# Binding the strand and helices of a CopG family protein

The surface the binder covers begins with an extended strand near the target's N-terminus and continues over the helices that follow, where leucines and tyrosines lie among charged residues. The target is a ribbon-helix-helix protein of the CopG family, from Cyanophyceae.

Target sequence: MKKKRLNLELSEEAYNQLEKLAEALGKNKAEILRTGLALYGIAEEEREKGRRLGVVEDDKVVKEILIP

Starting minibinder, 93 residues: DEPLLRITVTSDDEEDEKELRFLIFLAITILFVILSLFGIKDRTITVDIEEDKNGNKTFIFTFSSGRTITAYVDKNGIYIYDENGKLIEFIPL

The binder lays its first two strands along either side of the target's strand and rests its helix against the target's helices. Every structure and binding outcome here is computed, and none is measured. Each step edits the binder and is compared with the running best.

## The strands and the loop after the binder's helix

What do Ile7→Glu, in the first strand, and Lys41→Arg, in the loop after the helix, do together?

Result: The design is more likely to bind, by the model, and becomes the running best. Arg41 keeps the lysine's packing on target Tyr15 and adds a salt bridge to target Glu19. Glu7 gives up most of the isoleucine's contact with target Leu8. The salt bridge may outweigh that loss, though the edits are not separated here.

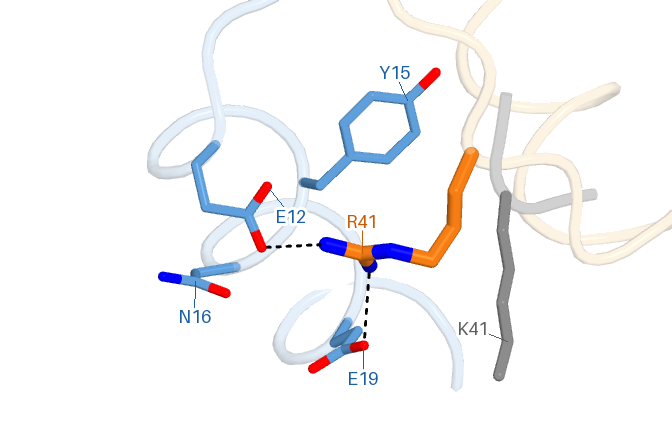
Lys41→Arg beside target Glu12, Tyr15 and Glu19, with the old side chain gray, the new one orange and target residues blue. Only one of the repeated predictions is pictured each time, with dashes for its possible hydrogen bonds; the discussion ignores those that don't recur across predictions.

How does the design fare with Leu5→Ile, Glu15→Asp, Phe32→Tyr and Arg43→Tyr?

Result: The model rates binding more likely, and all four edits carry forward. Ile5 reaches target Leu8 as well as Leu10, while Asp15 preserves a salt bridge to target Lys4. On the helix, Tyr32 adds hydrogen bonds to target Gln17 and the backbone of Ala14. In the loop, Tyr43 packs on target Glu12 and Tyr15 and hydrogen-bonds to that glutamate. Tyrosine's ring and hydroxyl plausibly suit this partly polar surface.

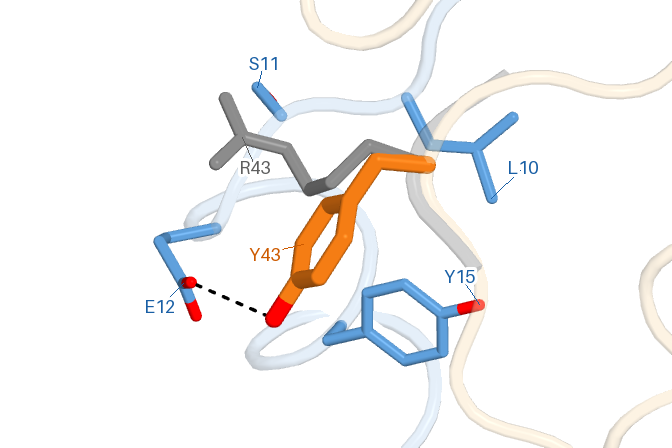
Arg43→Tyr with target Leu10, Ser11, Glu12 and Tyr15.

What follows from Asp48→Asn and Glu50→Ala in the second strand, with Thr68→Val in the fourth?

Result: The design is about as likely to bind, by the model, so the running best stays. Asn48 replaces a salt bridge to target Arg5 with a hydrogen bond. Position 50 only grazes the target with either side chain, and position 68 makes no lasting contact.

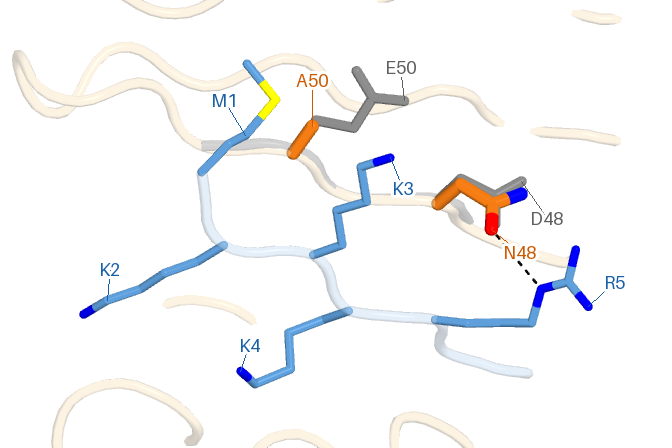
Asp48→Asn and Glu50→Ala along target Met1 to Arg5.

## The binder's helix and its neighbours

What happens with Arg21→Gln in the helix, Asp42→Thr in the loop and Glu51→Met in the second strand?

Result: Binding becomes less likely in the model, and the edits are dropped. Gln21 loses the arginine's salt bridge to target Glu44 and its packing on target Arg47, though it also removes a like-charge pairing. Thr42 and Met51 retain their backbone hydrogen bonds, and Met51 adds packing on target Lys2 and Lys4. The lost salt bridge is a plausible cause.

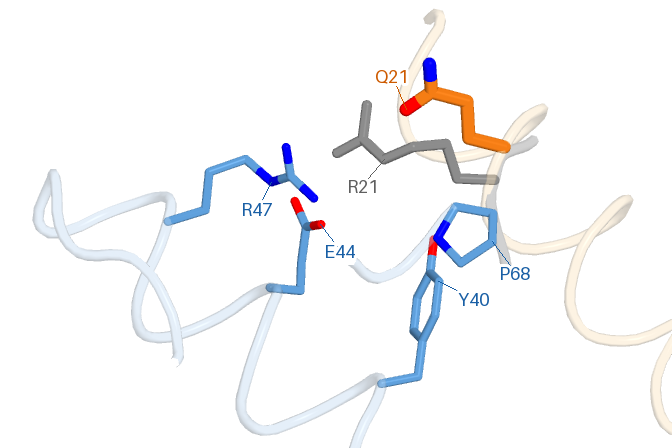
Arg21→Gln near target Tyr40, Glu44, Arg47 and Pro68.

What comes of Arg6→Lys in the first strand, with Thr29→Leu and Ser36→Tyr in the helix?

Result: This version is more likely to bind, by the model, and takes over as the running best. Ser36 only brushes target Leu25, whereas Tyr36 lies across target Ala22, Leu25, Gly26 and Lys29. Leu29 extends the threonine's contact with target Leu33 to Leu37. Lys6 keeps its backbone pairing with target Glu9 but loses the salt bridge. Fuller burial of nonpolar surface probably explains the joint gain.

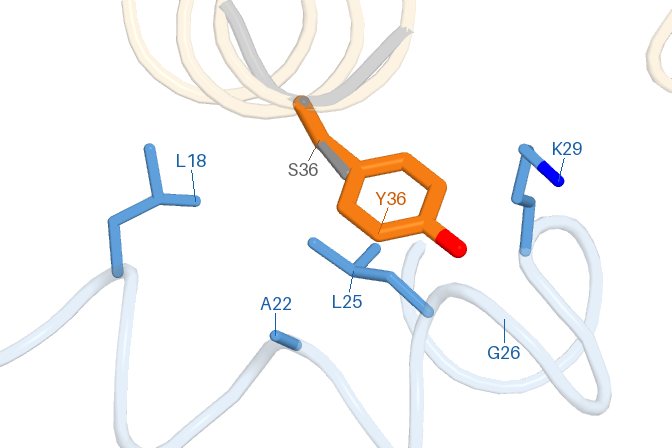
Ser36→Tyr against target Ala22, Leu25, Gly26 and Lys29.

## The binder's ends and the edges of the interface

How do Pro3→Leu, Arg41→Met, Asp48→Trp and Leu93→Met affect the design?

Result: The modelled likelihood of binding hardly moves, and none is kept. Met41 and Trp48 still pack on target Tyr15 and Arg5, respectively, but lose their salt bridges, which in Arg41's case now runs to target Glu12. Leu3 remains peripheral. At the C-terminus, Met93 preserves contact with target Ala30 and Leu33 and adds Arg34. Gains and losses may cancel.

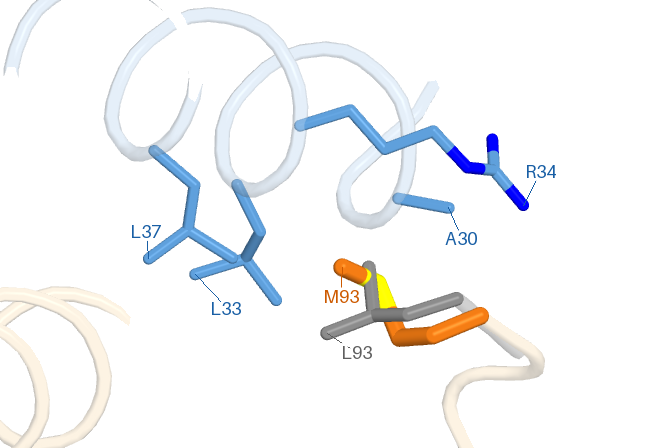
Leu93→Met with target Ala30, Leu33 and Arg34.

What does Ile91→Trp do in the binder's last strand?

Result: By the model, the design is less likely to bind, so Ile91 stays. Tryptophan still touches target Ala30 and Leu33, but loses target Lys29, as does the salt bridge from binder Glu89. Binder Leu93 also shifts off target Ala30. The large ring seems to disturb a corner that isoleucine fits.

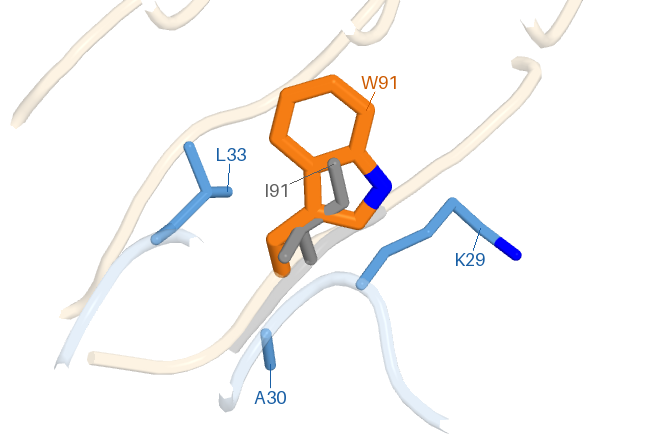
Ile91→Trp beside target Lys29, Ala30 and Leu33.

What is the effect of Leu4→Ser, Tyr36→Arg and Arg41→Lys?

Result: The design is far less likely to bind, by the model, and is set aside. Near the N-terminus, Ser4 keeps the hydrogen bonds to target Ser11 but loses leucine's packing on target Glu13 and Ala14. Arg36 retains only target Ala22 from the tyrosine's patch, and Lys41 lacks the salt bridge to target Glu12. Each loss could contribute.

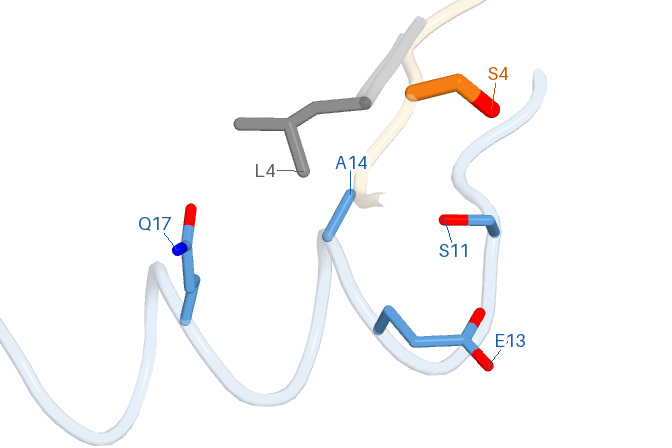
Leu4→Ser near target Ser11, Glu13 and Ala14.

What does Glu50→Ala do alone?

Result: The model finds binding about equally likely, and the running best stands. Alanine gives up the glutamate's packing on target Lys3, which suggests that this side chain contributes little.

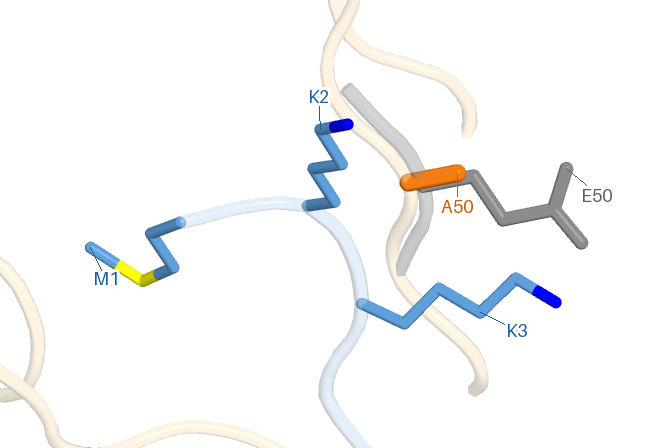
Glu50→Ala beside target Met1, Lys2 and Lys3.

And Leu4→Ser paired with Leu35→Tyr in the helix?

Result: The pair leaves the design less likely to bind, by the model, and is not kept. Ser4 again loses target Glu13 and Ala14. Tyr35 packs on target Tyr15 and Leu18 as leucine does, but binder Tyr36 slips off target Leu25. Either the smaller residue at 4 or the bulkier one at 35 could be responsible.

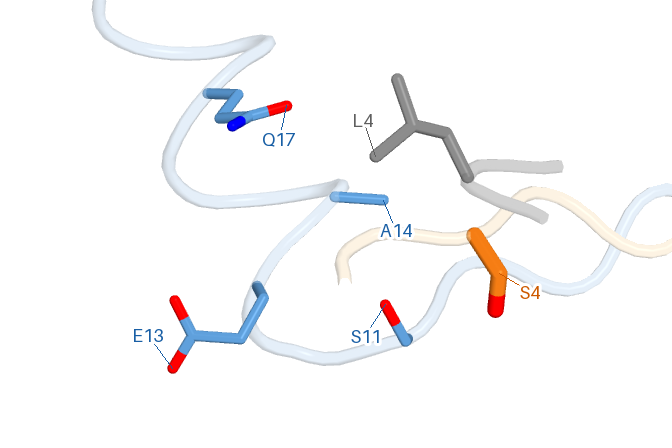
Leu4→Ser with target Ser11, Glu13, Ala14 and Gln17.

## The target's strand and the hydrophobic surface beside it

What happens when Asp48→Asn is the only edit?

Result: Binding is more likely, by the model, and this becomes the running best. The salt bridge to target Arg5 again turns into a hydrogen bond. Binder Ser11 now pairs with that arginine's backbone, and binder Arg21 and Ile24 reach target Pro68. Better seating of the strand may explain the gain. The same edit brings no improvement in the earlier combination, so its benefit appears to depend on context.

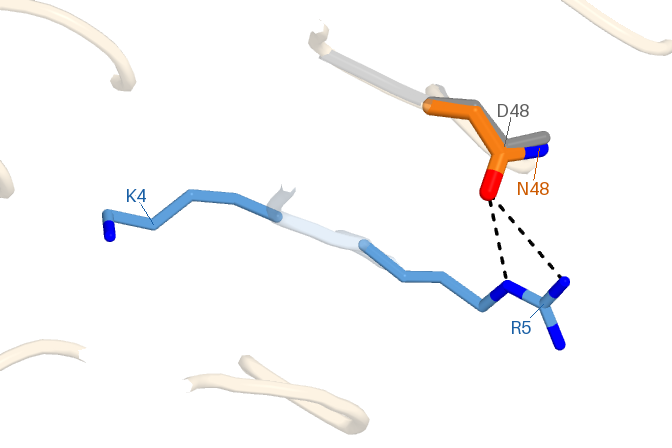
Asp48→Asn next to target Lys4 and Arg5.

How do Val9→Ala, Leu35→Asp and Tyr43→Ile fare?

Result: The modelled chance of binding falls sharply, and the edits are discarded. In the first strand, Ala9 hardly reaches target Leu6, on which valine packs. Asp35 loses target Leu18 and brings charge to a nonpolar site. Ile43 keeps the backbone pairing with target Leu10 but loses the tyrosine's contacts with target Glu12 and Tyr15. Thinner packing at all three sites is a likely cause.

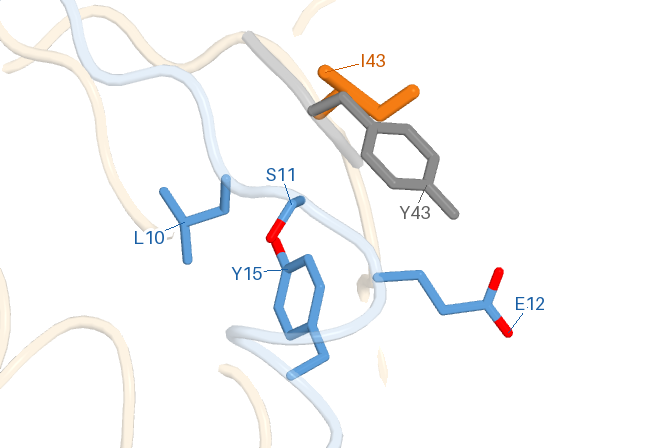
Tyr43→Ile near target Leu10, Glu12 and Tyr15.

What about Leu31→Val in the helix and Ile40→Val in the following loop?

Result: The model makes this design much less likely to bind, and the running best is unchanged. Leu31 packs on target Leu10, which the shorter valine fails to reach. Position 40 only skims target Tyr15 either way. The contacts point toward position 31, although neither edit is tested alone.

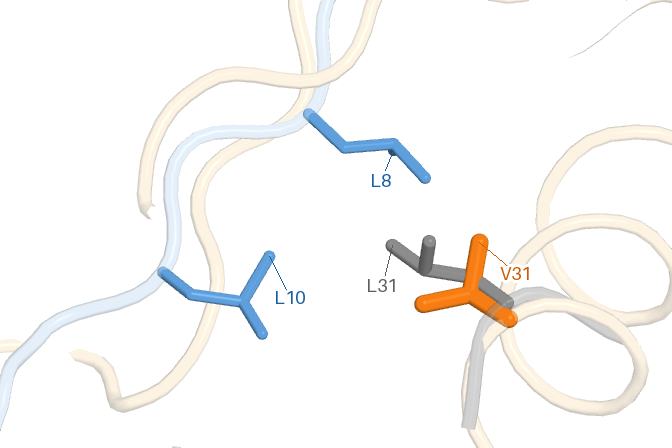
Leu31→Val with target Leu8 and Leu10.

## Contacts along the target's helices

Where do Ile5→Tyr, Tyr36→His, Glu51→Gln and Leu93→Phe leave the design?

Result: It is less likely to bind, by the model, and is not carried forward. Tyr5 loses the isoleucine's close packing on target Leu8 and Leu10. His36 holds target Ala22 and Leu25 but misses Gly26 and Lys29. Phe93 moves from target Ala30 and Leu33 to Leu37, while Gln51 preserves backbone pairing. Several poorer fits may add up.

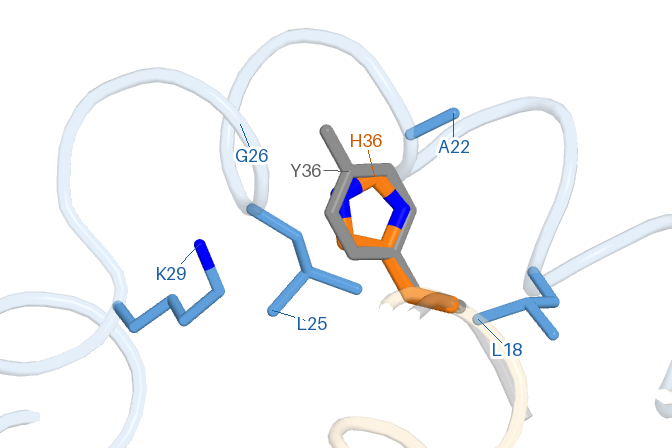
Tyr36→His against target Ala22, Leu25, Gly26 and Lys29.

What does Arg41→Lys do by itself?

Result: Modelled binding becomes less likely, so arginine stays. Lysine keeps both the salt bridge to target Glu12 and the packing on target Tyr15, so the local contacts do not explain the difference. Farther away, binder Ile24 and Phe25 lose target Pro68.

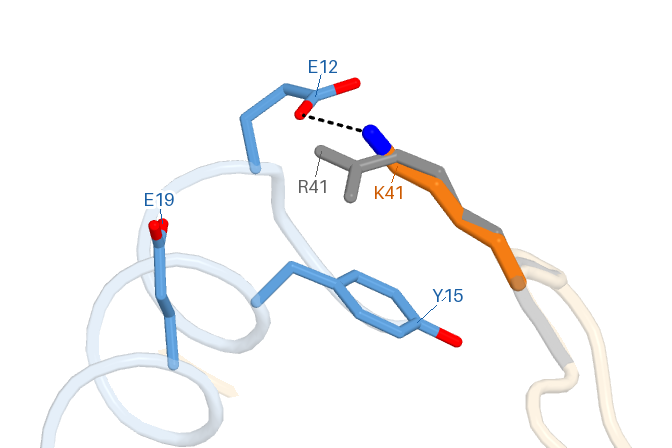
Arg41→Lys with target Glu12, Tyr15 and Glu19.

What does Leu93→Lys do at the C-terminus?

Result: This single edit makes the design far less likely to bind, by the model, and is rejected. Lysine leaves target Ala30 and Leu33 and only brushes target Arg34, another positive residue. Since methionine holds this patch and phenylalanine shifts off it, the site appears to favor a nonpolar, non-aromatic side chain.

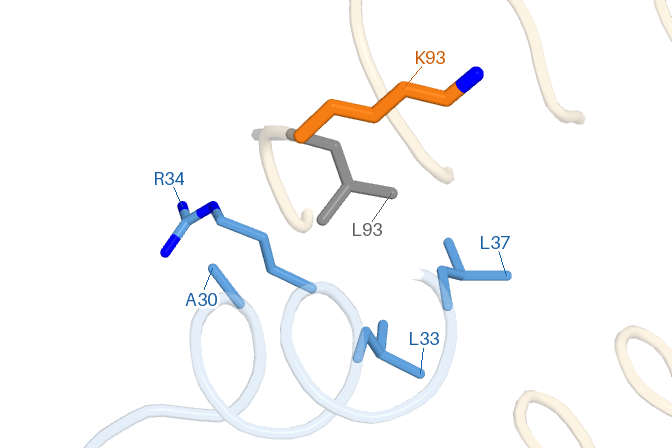
Leu93→Lys near target Ala30, Leu33 and Arg34.

How does the design respond to Tyr32→Phe, Val33→Arg and Tyr43→Gly?

Result: Binding is much less likely in the model, and the running best holds. Phe32 loses the hydrogen bond to target Gln17 and close packing on target Leu18 and Leu21. Arg33 trades packing on target Leu33 for a hydrogen bond to the backbone of target Leu25, placing its charge near target Lys29. Gly43 keeps only backbone pairing. Lost packing and charge repulsion could both matter.

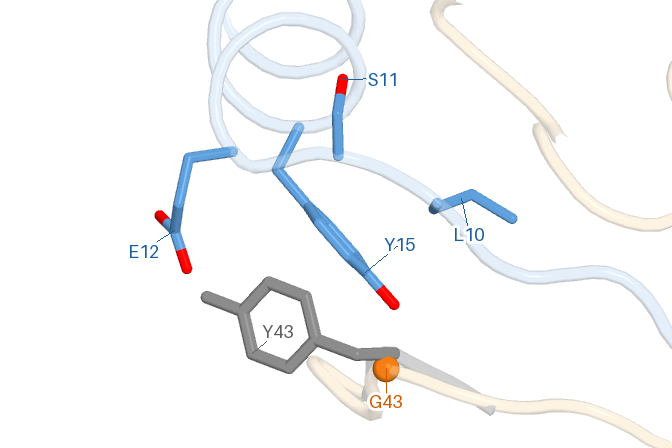
Tyr43→Gly beside target Leu10, Glu12 and Tyr15.

What results from Ile24→Pro, Leu35→Ala, Asn48→Glu and Glu50→Ser?

Result: The design is far less likely to bind, by the model, and these edits are dropped. Pro24 keeps target Leu6 but loses Pro68, and proline may distort the helix. Ala35 scarcely reaches target Tyr15 and Leu18. Glu48 swaps the hydrogen bond to target Arg5 for a salt bridge to target Lys3, and Ser50 makes little contact. The helix edits are plausible causes, but neither is isolated.

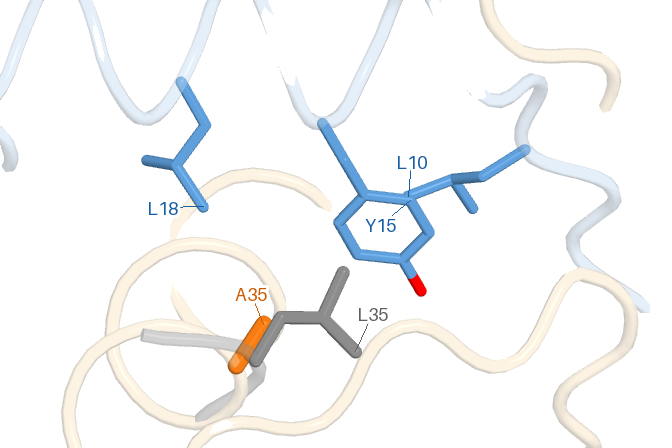
Leu35→Ala with target Leu10, Tyr15 and Leu18.

## The interface as a whole

The best design is the one made by Asp48→Asn alone, on top of the three sets of edits kept earlier. By the model, it is far more likely to bind than the start, and its interface is predicted with confidence.

Final sequence: DEPLIKETVTSDDEDDEKELRFLIFLAILILYVILYLFGIRDYTITVNIEEDKNGNKTFIFTFSSGRTITAYVDKNGIYIYDENGKLIEFIPL

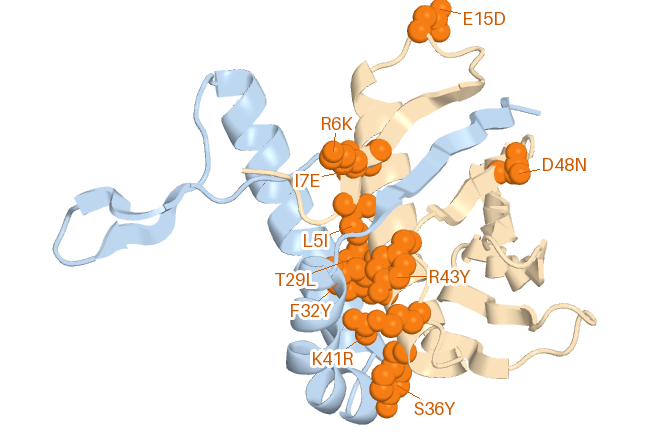
The whole final complex, with the target pale blue, the binder pale orange and side chains that differ from the start as orange spheres.

The predictions favor backbone pairing on both sides of the target's strand, with binder Ile5, Val9 and Leu31 covering target Leu6, Leu8 and Leu10, and a neutral Asn48 at target Arg5. Against the target's helices, they favor nonpolar side chains at binder positions 4, 29, 33 and 35, and tyrosines at 32, 36 and 43. Binder Arg21 and Arg41 meet target glutamates. Much of this evidence comes from grouped edits, while single edits support Arg41 over lysine, Asn48 over aspartate, and Ile91 and Leu93 on target Ala30 and Leu33. The side chain at binder position 50 appears to matter little.

The predictions disfavor shortening the side chains that cover the target's leucines, putting charge on its nonpolar patches, placing proline in the binder's helix and crowding position 91 with a large ring.